# Side-chain swaps in a minibinder against a bacterial cupin

The target is a bacterial cupin type-2 domain-containing protein.

Target sequence: MPKLDLTEIPWRGGSAYPGKLAEAVAGRSSQRLGDAGGLTQYGVNLVRLEPGGLSSLRHYHMEQDEFLIVVSGSCTLIDDDGAHEMQPGDCASFPAGDANGHHLKNNTEAPATFLVVGTRTETETAYYSDLDMMVTDDADGFSFTRKDGSPLTADQIGDD

Starting binder: NSYEEDVKELKKELEELMEEFLSSPKFSPYREIAREVMEAVENGKFKPQAERKLRRRFREKSGDDPEAQEFMKKLFRIARLLYNLKKEQFI

This is the structural model for those sequences.
Amino acid sequence: MPKLDLTEIPWRGGSAYPGKLAEAVAGRSSQRLGDAGGLTQYGVNLVRLEPGGLSSLRHYHMEQDEFLIVVSGSCTLIDDDGAHEMQPGDCASFPAGDANGHHLKNNTEAPATFLVVGTRTETETAYYSDLDMMVTDDADGFSFTRKDGSPLTADQIGDD
Amino acid sequence: NSYEEDVKELKKELEELMEEFLSSPKFSPYREIAREVMEAVENGKFKPQAERKLRRRFREKSGDDPEAQEFMKKLFRIARLLYNLKKEQFI
């Protein structure tokens, strides 16, 4: 049956950000709709931001396109040009290779949701705009480093 | 659930699936492919092309057998979840 039953898809929180950086997205959870539906070529995720929540640490992708539509509630898109208010039905697109770091923040007192689509590629590099961090996904796997390629410091991840 | 809790639950679900199907001699021909899927996920190698090739090899062995197709569907669903849970950044 191609119709998804969203009541049976779990909401998943947390992140793989290293150490204390994971706390930045504590107010975010998602339903992984694309995976539940057997899609392989891109992710389709319904993301929920509690009041004060962030979608991610602000970043941009070199190889993966991203697209979103706000489904419910209100939130703020923050990019290199500042803050842009988002209402249900508003869309944003982030082409691969565009160095405009972005994320969403829920500055309101109610939950907000958005549907996000992101492509899946053989390799990727993403750069974090507000800290000295990047992520690479290549033949050797997936890793977070500083932008010069060196290991993250204990101070950055809270591993004192 | 935290990320770590989700990973633990998905890995347990995967182990239970493997035991359910591979304990039967009927599914012995799929043991090697199933191990390759698990290794690819653990080693960060379950990228789109590798997944597609593994799925094609599985389908070539299973043909029209509905029980083998059920095993394939469940196996690749869990593997895909485990692999991509780490990588997707949500804008």

All structures and outcomes here come from computational predictions of the binding interface, not from measurements.

## Trial 1: Lys45Phe/Glu88Thr

Both swaps sit in binder loops. Lys45 only grazes target Ala139, while Glu88 forms salt bridges with target Arg32 and Arg120 and hydrogen-bonds to target Asn45.

The pair is predicted to be deleterious, so the starting design remains the current lead. Phe45 stays peripheral, and Thr88 hardly reaches target Arg28 and Arg32. Losing the acid between two arginines is the likelier cost.

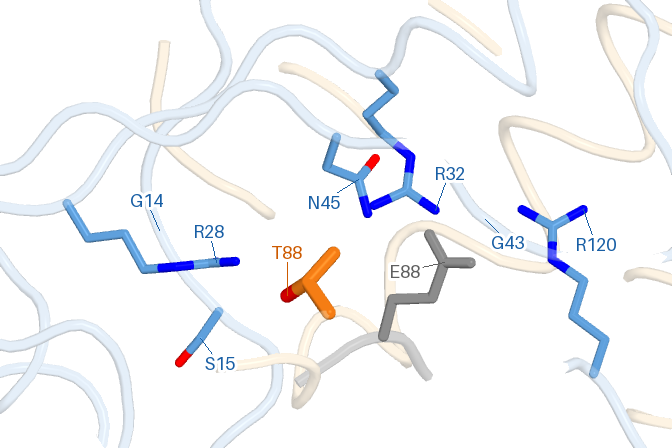
Glu88Thr near target Arg32, Asn45 and Arg120, with the old side chain gray, the new one orange and target residues blue. These views use one predicted model apiece and draw its polar contacts as dashes; the text follows the consensus of the predictions, so the two can differ.

## Trial 2: Leu81Asn/Lys87Met

On binder helix 4, Leu81 rests against target Arg32 and Asp35, and Lys87 pairs with target Asp137 while touching Phe142.

This combination is predicted to be strongly deleterious, and the binder cannot be placed reliably. Asparagine offers less nonpolar surface and methionine cannot form a salt bridge, so either could be responsible.

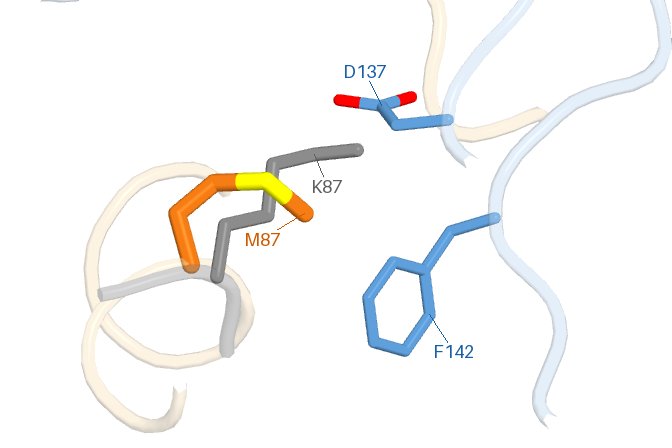
Lys87Met beside target Asp137 and Phe142.

## Trial 3: Glu51Leu/Glu88Leu

Two binder acids become leucines: Glu51 on helix 3, which brushes target Thr40, and Glu88, the partner of target Arg32 and Arg120.

The predicted effect is strongly deleterious, with no dependable bound structure. Both Glu88 replacements remove its charge, which suggests that the charge matters, although neither is tested alone.

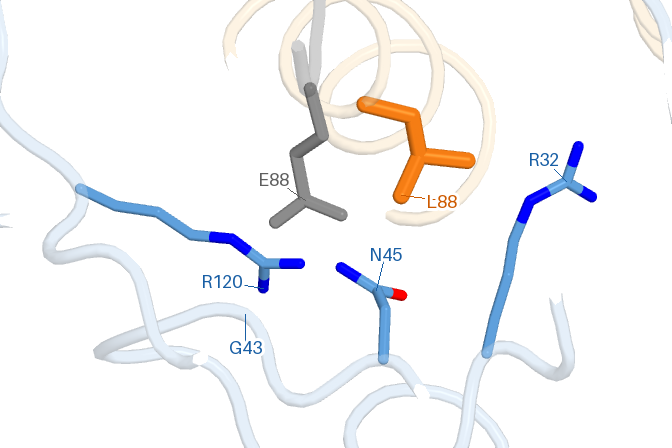
Glu88Leu among target Arg32, Asn45 and Arg120.

## Trial 4: Asp6Glu/Leu85Gln

Asp6, on binder helix 1, makes a salt bridge with target Arg12. Leu85, on helix 4, lies against target Arg32.

Together the swaps are predicted to be strongly deleterious. Glu6 still touches Arg12 but trades the salt bridge for a hydrogen bond to the target's Gly13 backbone. Gln85 hydrogen-bonds to Arg32, while the binder's backbone bond to that arginine moves from Asn84 to Leu81. The new hydrogen bonds apparently do not repay the disturbance.

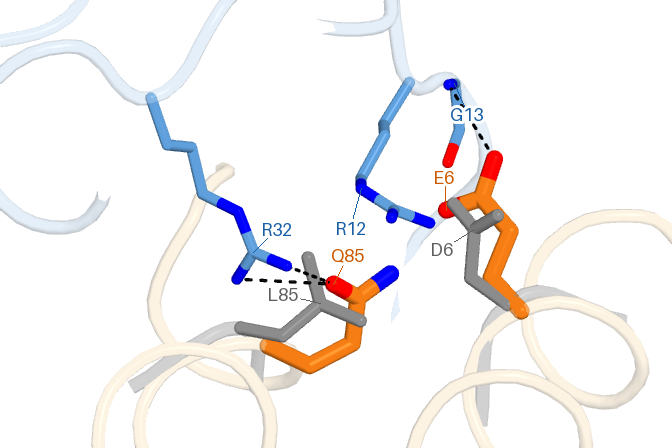
Asp6Glu/Leu85Gln with target Arg12, Gly13 and Arg32.

## Trial 5: Gln49Ser/Lys86Leu

Binder Gln49, on helix 3, bonds through its backbone to target Glu122. Lys86, on helix 4, contacts target Ala16 and Phe142.

The result is predicted to be deleterious. Yet Ser49 keeps the backbone bond and adds another hydrogen bond to Glu122, and Leu86 retains both neighbors. The contacts do not explain the decline.

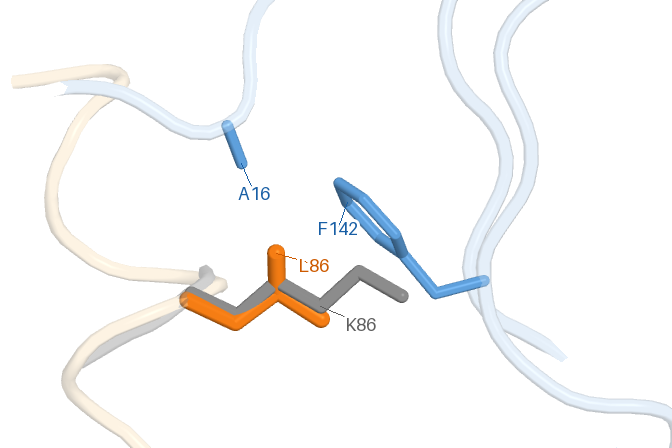
Lys86Leu next to target Ala16 and Phe142.

## Trial 6: Gln89Ile/Ile91Phe

In the binder's C-terminal tail, Gln89 hydrogen-bonds to target Tyr17 and Tyr128. Ile91 occupies a largely hydrophobic pocket that includes target Leu68, Phe94, Phe114 and Val116.

These swaps are predicted to be neutral and are not kept. Ile89 lies against target Gly14, Ser15 and Arg28, and Phe91 against target Glu66, Val116 and Gly118. Binder Phe90 also gains contacts, so the tail seems to rearrange with gains and losses in balance.

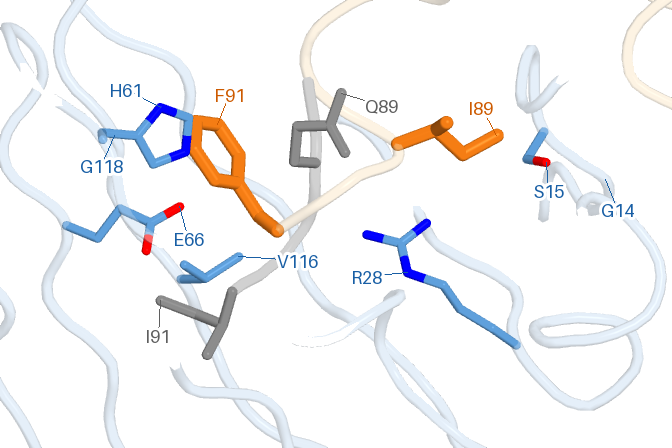
Gln89Ile/Ile91Phe with target Ser15, Arg28, Glu66 and Val116.

## Trial 7: Arg80Glu/Gln89Tyr

Binder Arg80, on helix 4, leans on target Thr40, and Gln89 bonds to the two target tyrosines.

Reversing the first residue's charge while enlarging the second is predicted to be strongly deleterious. No trustworthy complex emerges. Repulsion from target Asp35 or crowding of the tail is plausible, but speculative.

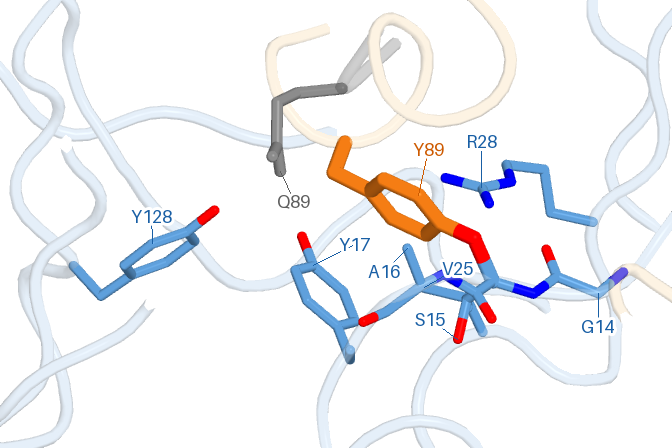
Gln89Tyr near target Tyr17, Arg28 and Tyr128.

## Trial 8: Leu10Lys/Leu85Ile

Leu10, on binder helix 1, has only glancing contact with target Arg12, whereas Leu85 sits against target Arg32.

The pair is predicted to be strongly deleterious, leaving the binding mode uncertain. Lysine may repel Arg12 or disturb the binder's own packing, and beta-branched isoleucine generally suits helices less well than leucine.

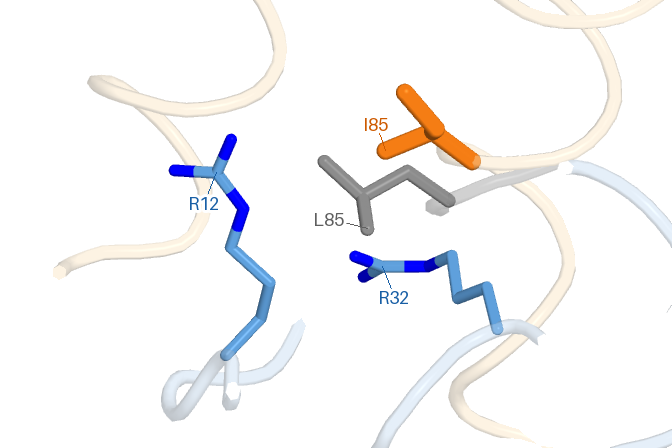
Leu85Ile with target Arg12 and Arg32.

## Trial 9: Asp6Glu/Phe90Tyr

This trial lengthens Asp6, the partner of target Arg12, and adds a hydroxyl to tail residue Phe90, which nestles among target Arg28, Ser30, Asn45 and Val47.

Though chemically modest, the changes are predicted to be strongly deleterious. Glu6 again loses the salt bridge, and Tyr90 leaves the ring's former site, only skimming target Ser56 and His59. Both losses may contribute.

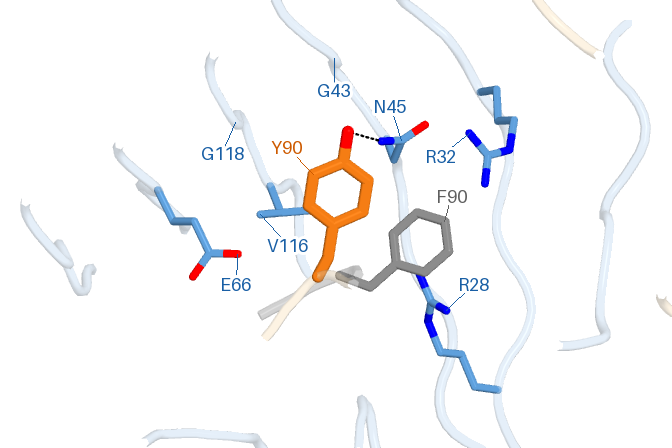
Phe90Tyr with target Arg28, Asn45, Glu66 and Val116.

## Trial 10: Phe90Arg/Ile91Val

The binder's last two residues change together. Phe90 starts beside target Arg28 and Val47, and Ile91 in the pocket around target Leu68 and Phe94.

This pair is predicted to be beneficial and becomes the current lead. Arg90 reaches a different site, forming a salt bridge with target Glu66 and hydrogen bonds to target His61, Gln64 and the Thr119 backbone. Val91 stays against Leu68 and Phe94, adds target Leu104, and bonds through its backbone to target Ser55, Ser56 and Glu66. The tail probably now satisfies both the polar and nonpolar parts of the pocket, though neither swap can be credited alone.

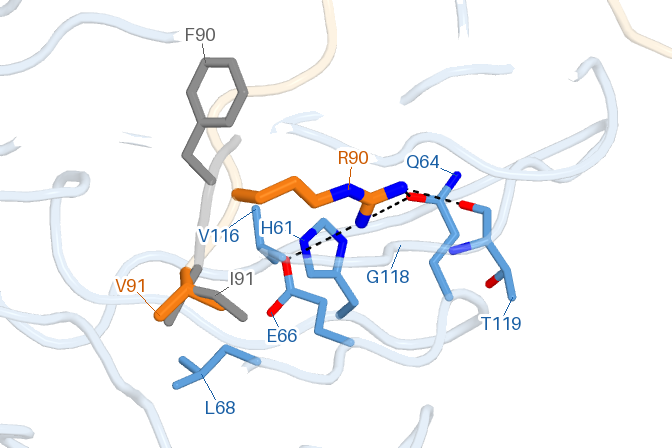
Phe90Arg/Ile91Val among target His61, Gln64, Glu66, Leu68 and Thr119.

## Trial 11: Glu51Leu/Arg77Lys

In the current lead, Glu51 rests on target Thr40, and Arg77, on helix 4, just reaches target Asp35.

Swapping both is predicted to be strongly deleterious. Neither new residue holds a consistent target contact, and binder Pro48 slips off target Arg120 and Thr121. These edge positions may help to seat the binder.

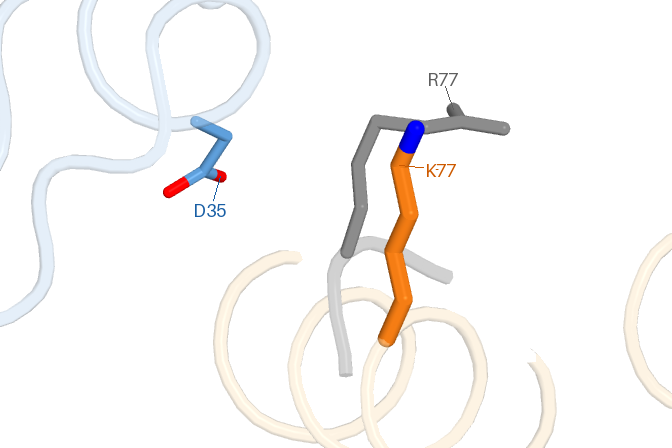
Arg77Lys near target Asp35.

## Trial 12: Asp6Glu/Lys47Glu

Binder Asp6 still pairs with target Arg12. Loop residue Lys47 forms a salt bridge with target Asp137 and hydrogen-bonds to the backbones of target Glu122 and Asp138.

The prediction is strongly deleterious, with no convincing placement of the binder. Glu47 would probably be repelled by this acidic patch, and Glu6 may add to the damage.

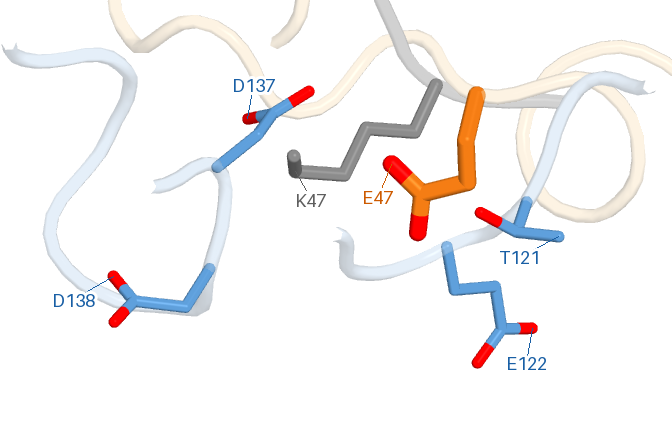
Lys47Glu with target Glu122, Asp137 and Asp138.

## Trial 13: Asn1His/Ser2Phe

At the binder's N-terminus, Asn1 hydrogen-bonds to the target backbone at Ser15, and Ser2 does so at Gly13 and Gly14.

The swaps are predicted to be strongly deleterious. His1 makes no lasting contact, Phe2 merely leans on Gly13, and binder Pro48 and Gln49 lose contacts with target Glu122. Small polar residues may pin this end in a way that bulkier rings cannot.

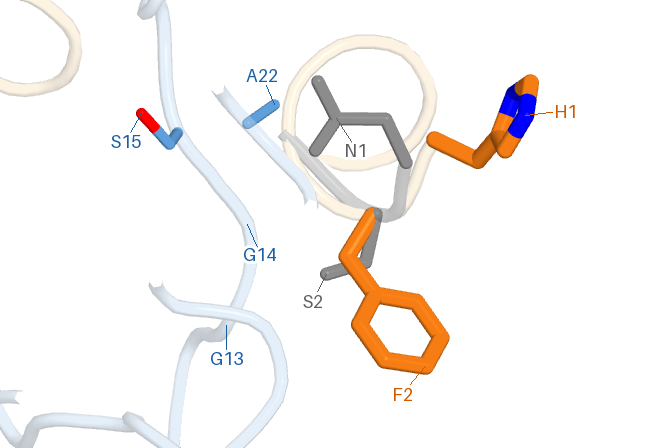
Asn1His/Ser2Phe beside target Gly13, Gly14 and Ser15.

## Trial 14: Tyr3Asn/Leu10Ser

On binder helix 1, Tyr3 covers target Gly14, Ser15 and Ala16, while Leu10 grazes target Arg12.

Shrinking both is predicted to be strongly deleterious. Asn3 gains a hydrogen bond to the Ser15 backbone but loses Ala16, and Ser10 remains marginal. Helix 4 also loses some packing. The ring's broad surface may matter, as may leucine's support of the helix.

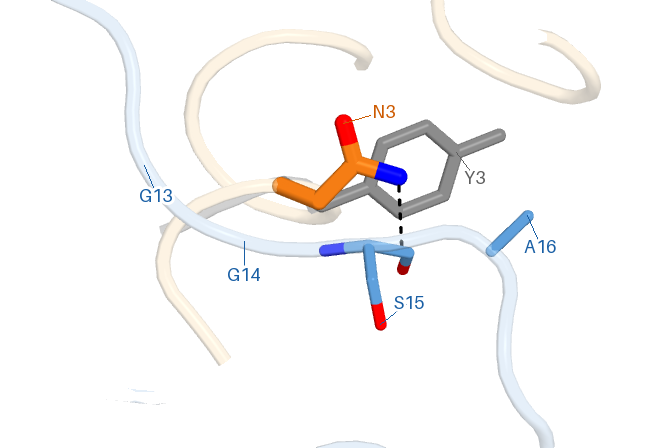
Tyr3Asn along target Gly13 to Ala16.

## Trial 15: Asp6Asn/Val91Phe

One swap removes the binder charge facing target Arg12. The other enlarges Val91, which contacts target Glu66, Leu68, Phe94 and Leu104.

The net effect is predicted to be neutral, so the current lead stands. Asn6 hydrogen-bonds to Arg12 in place of the salt bridge, and Phe91 additionally reaches target Phe67, His102 and Val116. Both may be tolerated, or fuller packing may offset the lost charge.

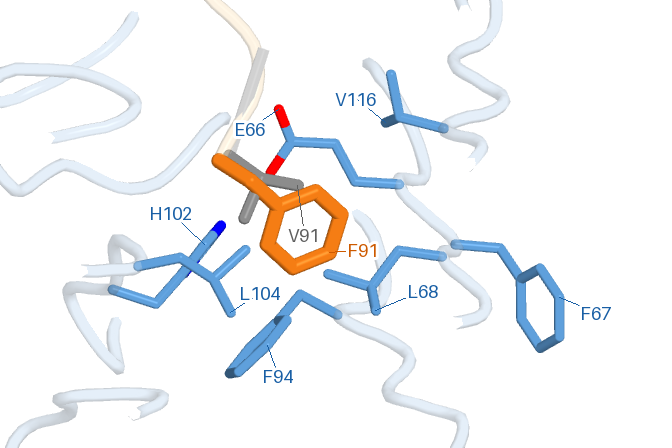
Val91Phe among target Leu68, Phe94, His102, Leu104 and Val116.

## Trial 16: Lys87Arg/Gln89Glu

Binder Lys87 pairs with target Asp137 and touches Phe142. In the current lead, Gln89 lies against target Tyr17 and hydrogen-bonds to target Arg28.

The combination is predicted to be beneficial and is carried forward. Arg87 keeps both interactions and adds packing against Asp137. Glu89 forms a salt bridge with Arg28 and hydrogen-bonds to target Ser15 and the Ala16 backbone. Better charge pairing is a plausible reason, though the two contributions cannot be separated.

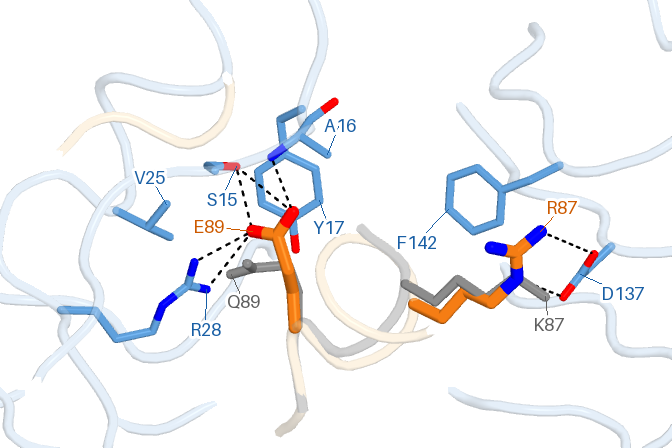
Lys87Arg/Gln89Glu with target Ser15, Tyr17, Arg28, Asp137 and Phe142.

## What this target wants from a binder

The best design overall carries Lys87Arg/Gln89Glu/Phe90Arg/Ile91Val. It is predicted to be far better than the start, with a confidently modelled interface.

Final binder: NSYEEDVKELKKELEELMEEFLSSPKFSPYREIAREVMEAVENGKFKPQAERKLRRRFREKSGDDPEAQEFMKKLFRIARLLYNLKREERV

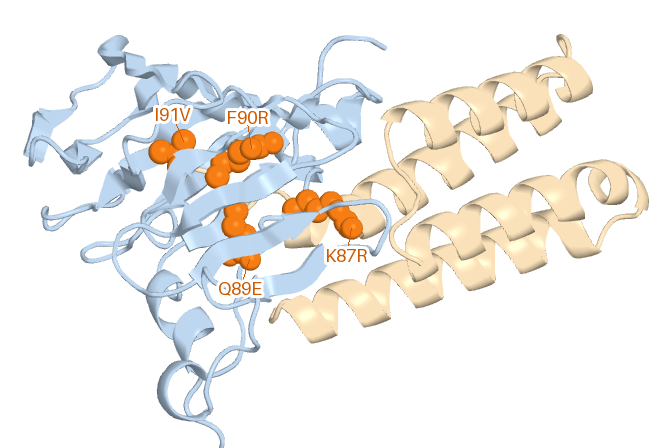
The final complex, with the target pale blue, the binder pale orange and side chains that differ from the start as orange spheres.

The predictions favor a C-terminal segment that matches the target's charges: binder Arg87 against target Asp137, Glu88 between target Arg32 and Arg120, Glu89 against target Arg28, and Arg90 against target Glu66. Binder position 91 suits a hydrophobic residue, with apparent latitude in size.

Elsewhere on the binder, they favor keeping small polar residues at positions 1 and 2, Tyr3 over the target's Ser15 loop, and Asp6 beside target Arg12. Lys47, Pro48 and Gln49 engage the acidic region around target Glu122, while Leu81 and Leu85 supply nonpolar packing against target Arg32.

They disfavor designs that remove the charge at binder position 87 or 88, put an acid at 47 or 80, or make Leu10 polar. Even conservative swaps deserve caution, since every design with Asp6Glu, Leu85Ile, Phe90Tyr or Arg77Lys is predicted to be much worse. Because all swaps come in pairs, these preferences for individual positions remain inferences.